The target is the bacterial phosphohistidine phosphatase SixA.

Target sequence: MTEAVTDMRKLFLLRHAKSSWDDPSSEDFDRPLNGRGRKDAKRMGRHMAEQGFRPGIALVSAAARTVATWELIEPHLEGVPVAIEEELYEAGKSRLLDRLRRMDEHMDSVLLVGHNPGIGRLAEVLVDHHGDPALLAELAAKFPTGALAEIGLDIGHWGELEAGRGRLLSFVRPKDLETASPVADSAL

Starting binder: MTPEEAYEKFREIFRAAQKFFFEGYRLLQAAGASQKELREFKKEQRRAVRALRKVRRILRKRL

The predicted pose of the binder on its target:
Amino acid sequence: MTEAVTDMRKLFLLRHAKSSWDDPSSEDFDRPLNGRGRKDAKRMGRHMAEQGFRPGIALVSAAARTVATWELIEPHLEGVPVAIEEELYEAGKSRLLDRLRRMDEHMDSVLLVGHNPGIGRLAEVLVDHHGDPALLAELAAKFPTGALAEIGLDIGHWGELEAGRGRLLSFVRPKDLETASPVADSAL
Amino acid sequence: MTPEEAYEKFREIFRAAQKFFFEGYRLLQAAGASQKELREFKKEQRRAVRALRKVRRILRKRL
């Protein structure tokens, strides 16, 4: 299962896609995605499949918007087990870190679908200054809805996870996928 | 039972459901369940989570 290499584990952090504000009587926990958010999530799922971003497990906050984001990604990542957890709802950085420290040691990689500010703060603390300066600057500026961070973790066991043990490998926002479309055939 | 006690009991139930579906999925995988069977199990998980959210909403109104 686990092998001894320098990049032993991998973490994917995904902020839920854009949500609706249309129903003011709805509790925040129950707010759904909006139409743009659904399109972005589907596109991110295809992107993850294309890049080979296949986590061993998905940890998903039980809020409607995080579950819906995962539901739209999942068809592109068949066979990935999912834990939908109420305690991830608006969890801060420290609670997220503690949760990851308790991961099953047989899991080499984890996708965490959650909320800001916890997701963004966790990403920054884990990567510190390790990674492409341009990607680090984008992460530091904003972790928008629907964005995905890929973090390599220099740990042999999840219990060792702490600040600075990550390296930012990629940071992809929904808008980056809109501009990545192949050149369309045009009538000359 | 007080509303607070009921809500804490509900959170225990939510955690138990989380464990059931996660471990059940992995058990079905290990037993060689087809992709169709695994997808249907995940649909049941999502239905259960929706029901749990409804109960959560009801109980929170009483806090």

All structures and effects on binding described here are computational predictions, not measurements.

## Mutant 1: Q45->L

Q45, on the binder's second helix, hydrogen-bonds to the backbone of target V82 and rests against target I84. The mutant scores far below the starting design, which remains the current lead. No reliable bound arrangement is predicted. Leucine's side chain cannot make that hydrogen bond, which is a likely part of the cost.

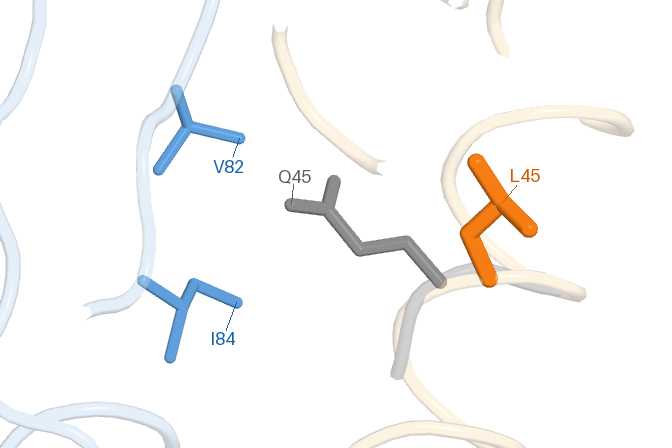
Q45->L overlaid on the lead's pose, with the old side chain gray, the new one orange and target V82 and I84 blue. In every panel, a dashed line is a polar contact in that particular model; the text goes by what most predictions agree on, which may be fewer bonds.

## Mutant 2: R11->M + R56->N

On helix 1, R11 forms salt bridges with target E86 and E87; on helix 2, R56 pairs with target E27 and leans on target F29. This mutant comes out far behind in the prediction and cannot be placed with confidence. Removing two positive charges from an acidic interface probably hurts, though their shares cannot be separated.

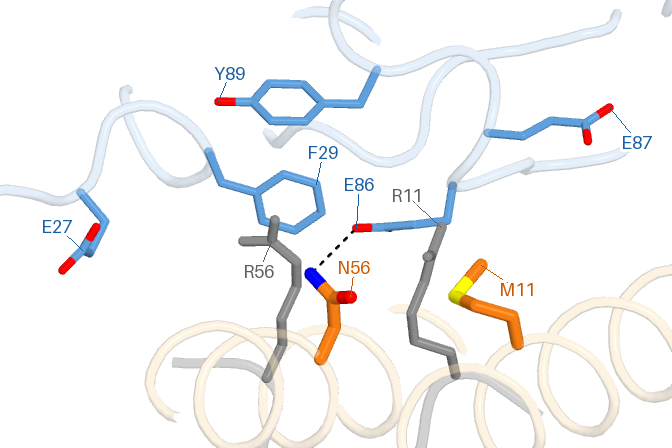
R11->M and R56->N beside target E27, F29, E86, E87 and Y89.

## Mutant 3: Y25->F + R50->K

Y25 on helix 1 lies against target P81, while R50 on helix 2 only grazes target E71. The result is about level with the lead, and neither mutation is kept. F25 covers target G79, V80 and P81, and K50 finds no lasting partner. The tyrosine hydroxyl appears dispensable here.

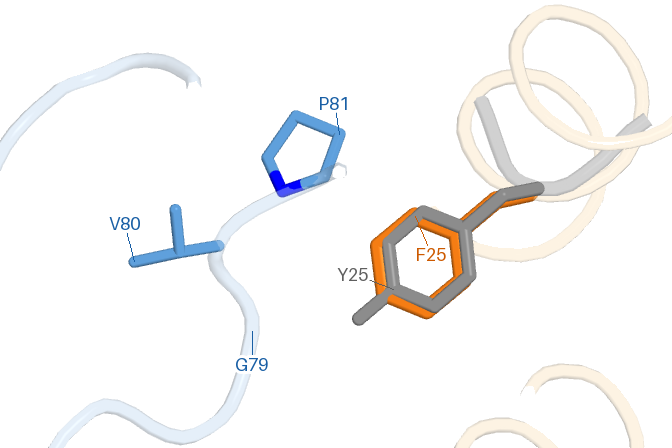
Y25->F with target G79, V80 and P81.

## Mutant 4: R53->N

R53 on helix 2 touches the target's F29 and A64, pairs with its D30 and hydrogen-bonds to its A62 backbone. Asparagine scores far below the lead. The complex becomes uncertain, plausibly because a short, neutral side chain cannot span all these partners.

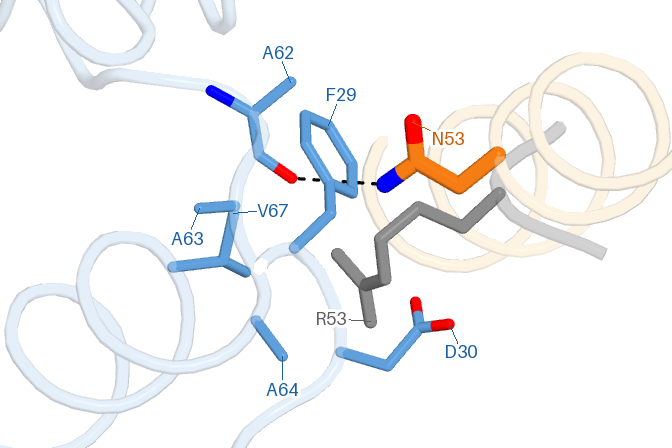
R53->N among target F29, D30, A62 and A64.

## Mutant 5: F10->W

F10 on helix 1 has no consistent contact with the target. The mutant comes out ahead in the prediction and becomes the current lead. W10 rests against target E86, suggesting that the larger ring closes a gap. Elsewhere, binder F14, R53 and R57 gain packing, while binder R26 and R56 lose salt bridges to target D104 and E86, respectively.

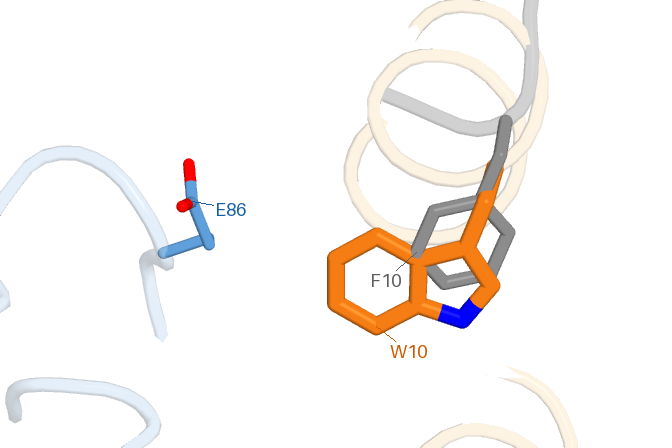
F10->W next to target E86.

## Mutant 6: R26->A + Q45->I

In the current lead, R26 on helix 1 touches target P81, and Q45 touches target I84. The pair falls far behind in the prediction, leaving no dependable pose. As in mutant 1, a hydrophobic residue replaces a glutamine facing the target's strand. That may be the shared problem, but R26->A could also contribute.

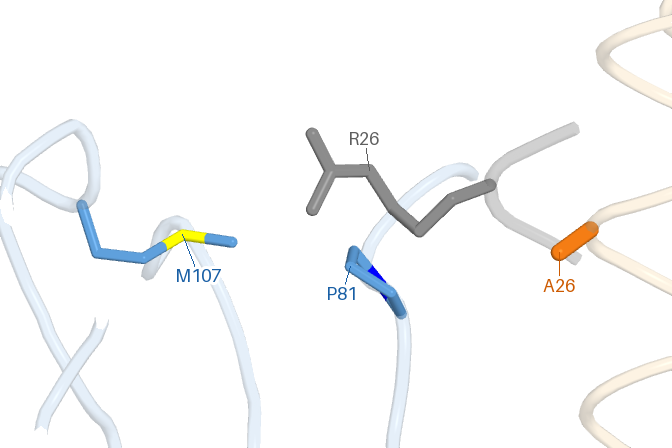
R26->A near target P81 and M107.

## Mutant 7: F14->L + R46->M

F14 on helix 1 contacts target A62, I84 and E86. R46 on helix 2 forms salt bridges with target E71 and E74. The mutant roughly ties with the lead and is not carried forward. L14 only brushes the old partners, while M46 settles against target E71 and I84. New packing may offset the lost contacts.

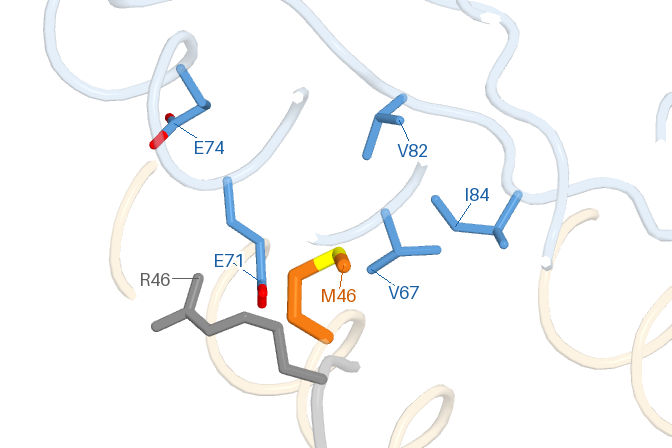
R46->M with target E71, E74 and I84.

## Mutant 8: R11->E + R60->Y

R11 lies against target E86, and R60 on helix 2 against target E27, each forming a salt bridge. Together the mutations score far below the lead, with no trustworthy placement. Repulsion between binder E11 and target E86 and E87 is a plausible cause, although the tyrosine's effect is not isolated.

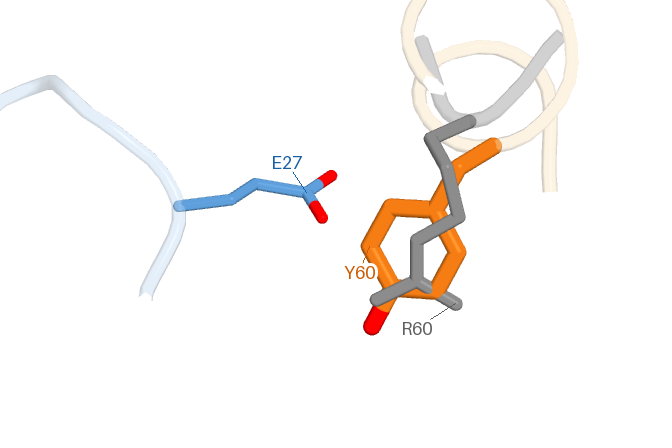
R60->Y overlaid on the lead's pose, beside target E27.

## Mutant 9: Q35->K

Q35 on helix 2 skims target E78 and G79. The prediction is essentially unchanged, and the lead stands. K35 makes only faint contact with target E78, so the added charge apparently finds no firm partner.

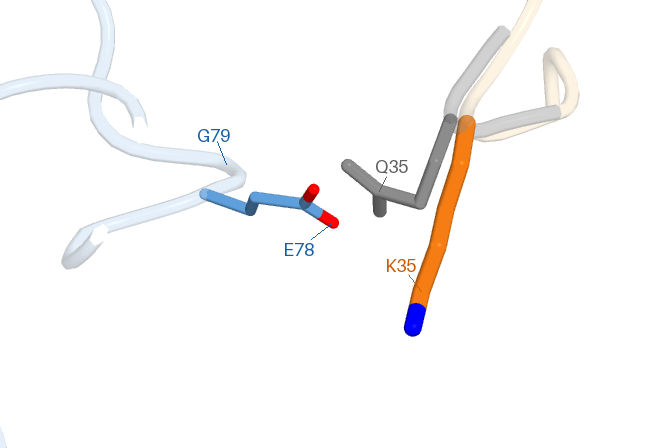
Q35->K near target E78 and G79.

## Mutant 10: R53->H + R56->I

R53 engages target F29, D30, A64 and the A62 backbone, while R56 meets target E27 and F29. This pair comes out far behind in the prediction. Its pose is too uncertain to read, but neither replacement has arginine's reach or dependable charge, which probably matters beside these acidic residues.

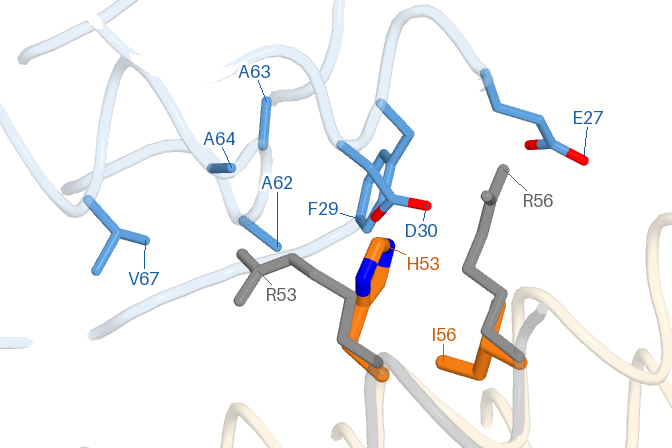
R53->H and R56->I overlaid on the lead's pose, with target E27, F29, D30, A62 and A64.

## Mutant 11: F14->H + F22->L

Both rings sit on helix 1, F14 against target A62, I84 and E86, and F22 against target I57 and P81. The mutant scores above the lead, and both mutations are carried forward. H14 makes only light contacts, and L22 keeps the same partners. Binder Q18 gains a hydrogen bond to the target's I84 backbone, and binder R26 regains target D104, while binder R46 loses its salt bridge to target E71. Smaller side chains may let the helix seat better, but neither mutation can be credited alone.

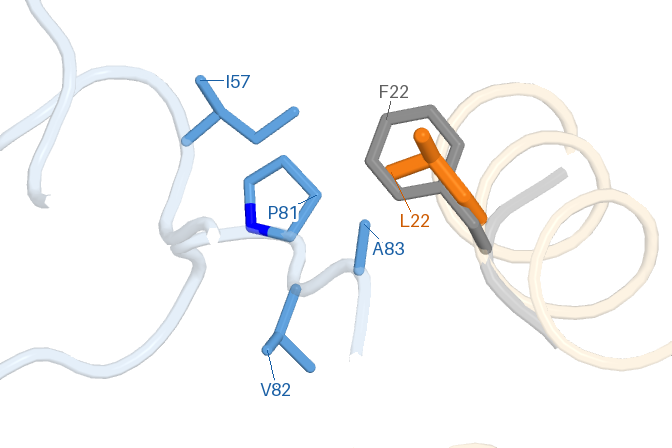
F22->L with target I57, P81, V82 and A83.

## Mutant 12: Q35->K

In this lead, Q35 still hardly reaches target E78 and G79. Lysine again scores about even and is set aside. It merely grazes target E78, consistent with a position at the interface's rim.

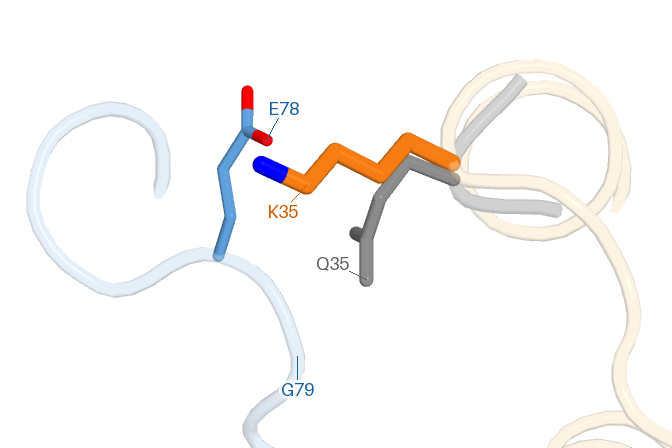
Q35->K beside target E78 and G79.

## Mutant 13: R11->M + Y25->R

R11 pairs with target E86 but also sits near the like-charged target R95. Y25 covers target G79 and P81. The prediction puts this mutant far behind, without a credible pose. Losing the salt bridge, the ring against the loop, or both presumably outweighs any relief from repulsion.

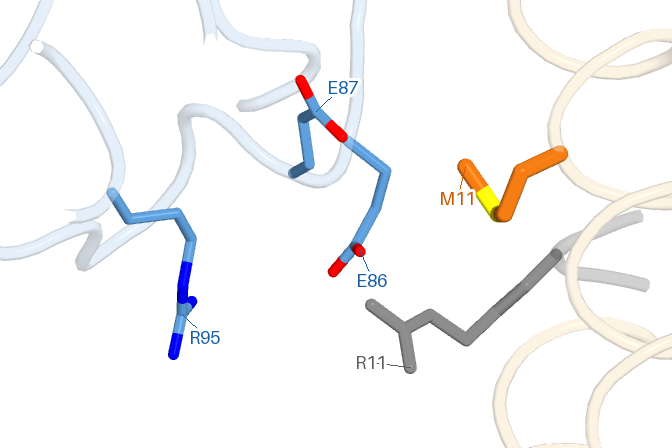
R11->M with target E86, E87 and R95.

## Mutant 14: R60->H

R60 lies along target E27 and forms a salt bridge with it. Histidine scores on a par with the lead, so arginine stays. H60 still touches target E27 and hydrogen-bonds to it, which seems an adequate substitute.

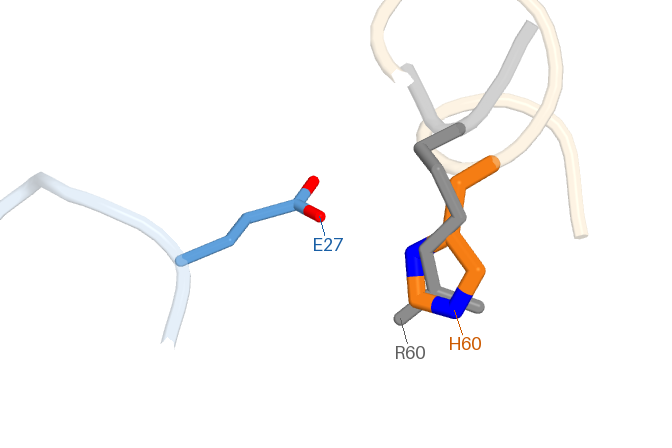
R60->H next to target E27.

## Mutant 15: R53->D

Here R53 pairs with target D30, touches target A64 and hydrogen-bonds to the target's A62 backbone. The mutant scores below the lead. D53 loses these contacts and only brushes target F29. Lost reach and positive charge would fit every replacement tried here. The contacts do not explain why this drop is milder than asparagine's on the starting design.

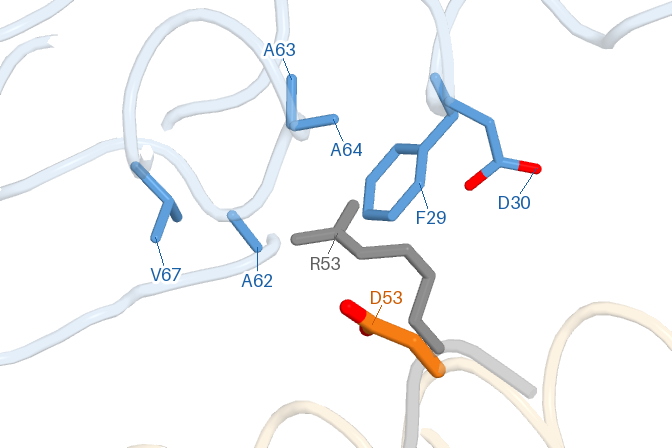
R53->D among target F29, D30, A62 and A64.

## Mutant 16: R15->N

R15 on helix 1 forms a salt bridge with target E87. Asparagine comes out behind in the prediction and is dropped. N15 hydrogen-bonds to the same glutamate, suggesting that a neutral contact does not replace the charge at this position.

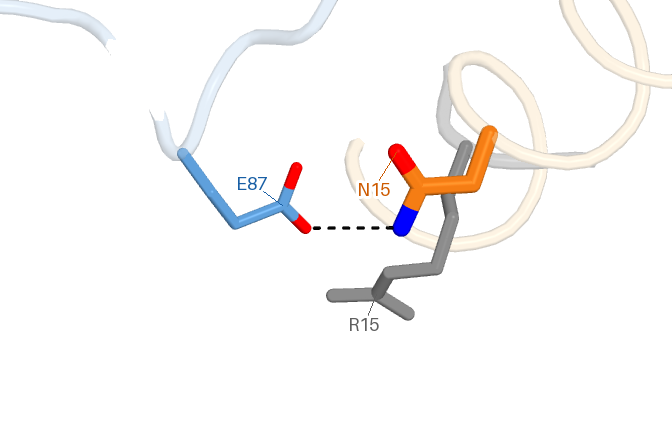
R15->N beside target E87.

## Mutant 17: R46->Y

R46 rests on target E71 and pairs with target E74. The mutant scores above the current lead and replaces it. Y46 fits against target W70, E71, E74 and I84, hydrogen-bonding to W70 and E74. A ring with a polar tip probably suits this partly hydrophobic patch. Binder Y25 and Q35 also gain contacts along the target's E78–V80 loop, though binder R53 loses its salt bridge to target D30.

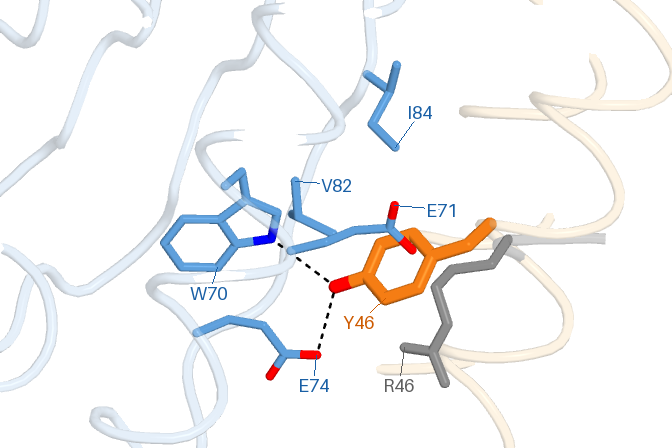
R46->Y with target W70, E71, E74, V82 and I84.

## What the predictions favor

The best design carries F10->W + F14->H + F22->L + R46->Y and comes out far ahead of the start, with a confidently predicted interface.

Final binder: MTPEEAYEKWREIHRAAQKFFLEGYRLLQAAGASQKELREFKKEQYRAVRALRKVRRILRKRL

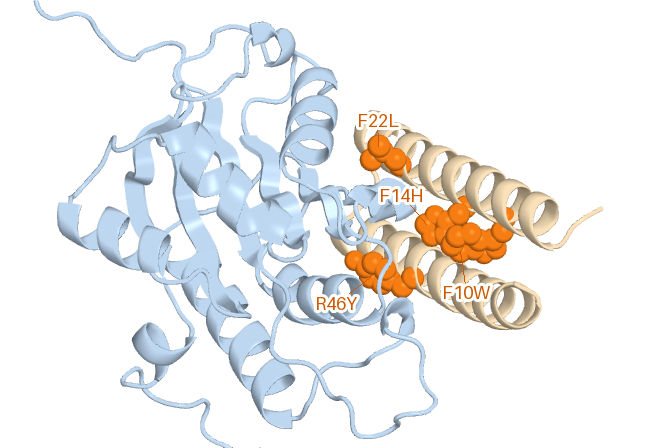
The final complex, with the target pale blue, the binder pale orange and side chains that differ from the start as orange spheres.

The predictions favor long, positive side chains facing SixA's acidic residues. The clearest cases are binder R53, reaching target D30 and the A62 backbone, and binder R15, pairing with target E87. Binder R11 and R56 also appear important, though they are only tested in double mutants. Charge matters less at binder position 60, which tolerates histidine, and adding it at 35 brings no predicted gain.

Along the target's V82–I84 strand, the favored design offers backbone hydrogen bonds from binder Q45 and Q18. Around them, binder W10 meets target E86, binder Y46 fills the patch by target W70, and an aromatic ring at binder position 25 covers the target's G79–P81 loop. Bulk is not preferred everywhere, since histidine at 14 and leucine at 22 together score above two phenylalanines.

The predictions argue against an aliphatic residue at binder position 45, a short or acidic one at 53, and stripping positive charge from the side that faces target E86 and E87.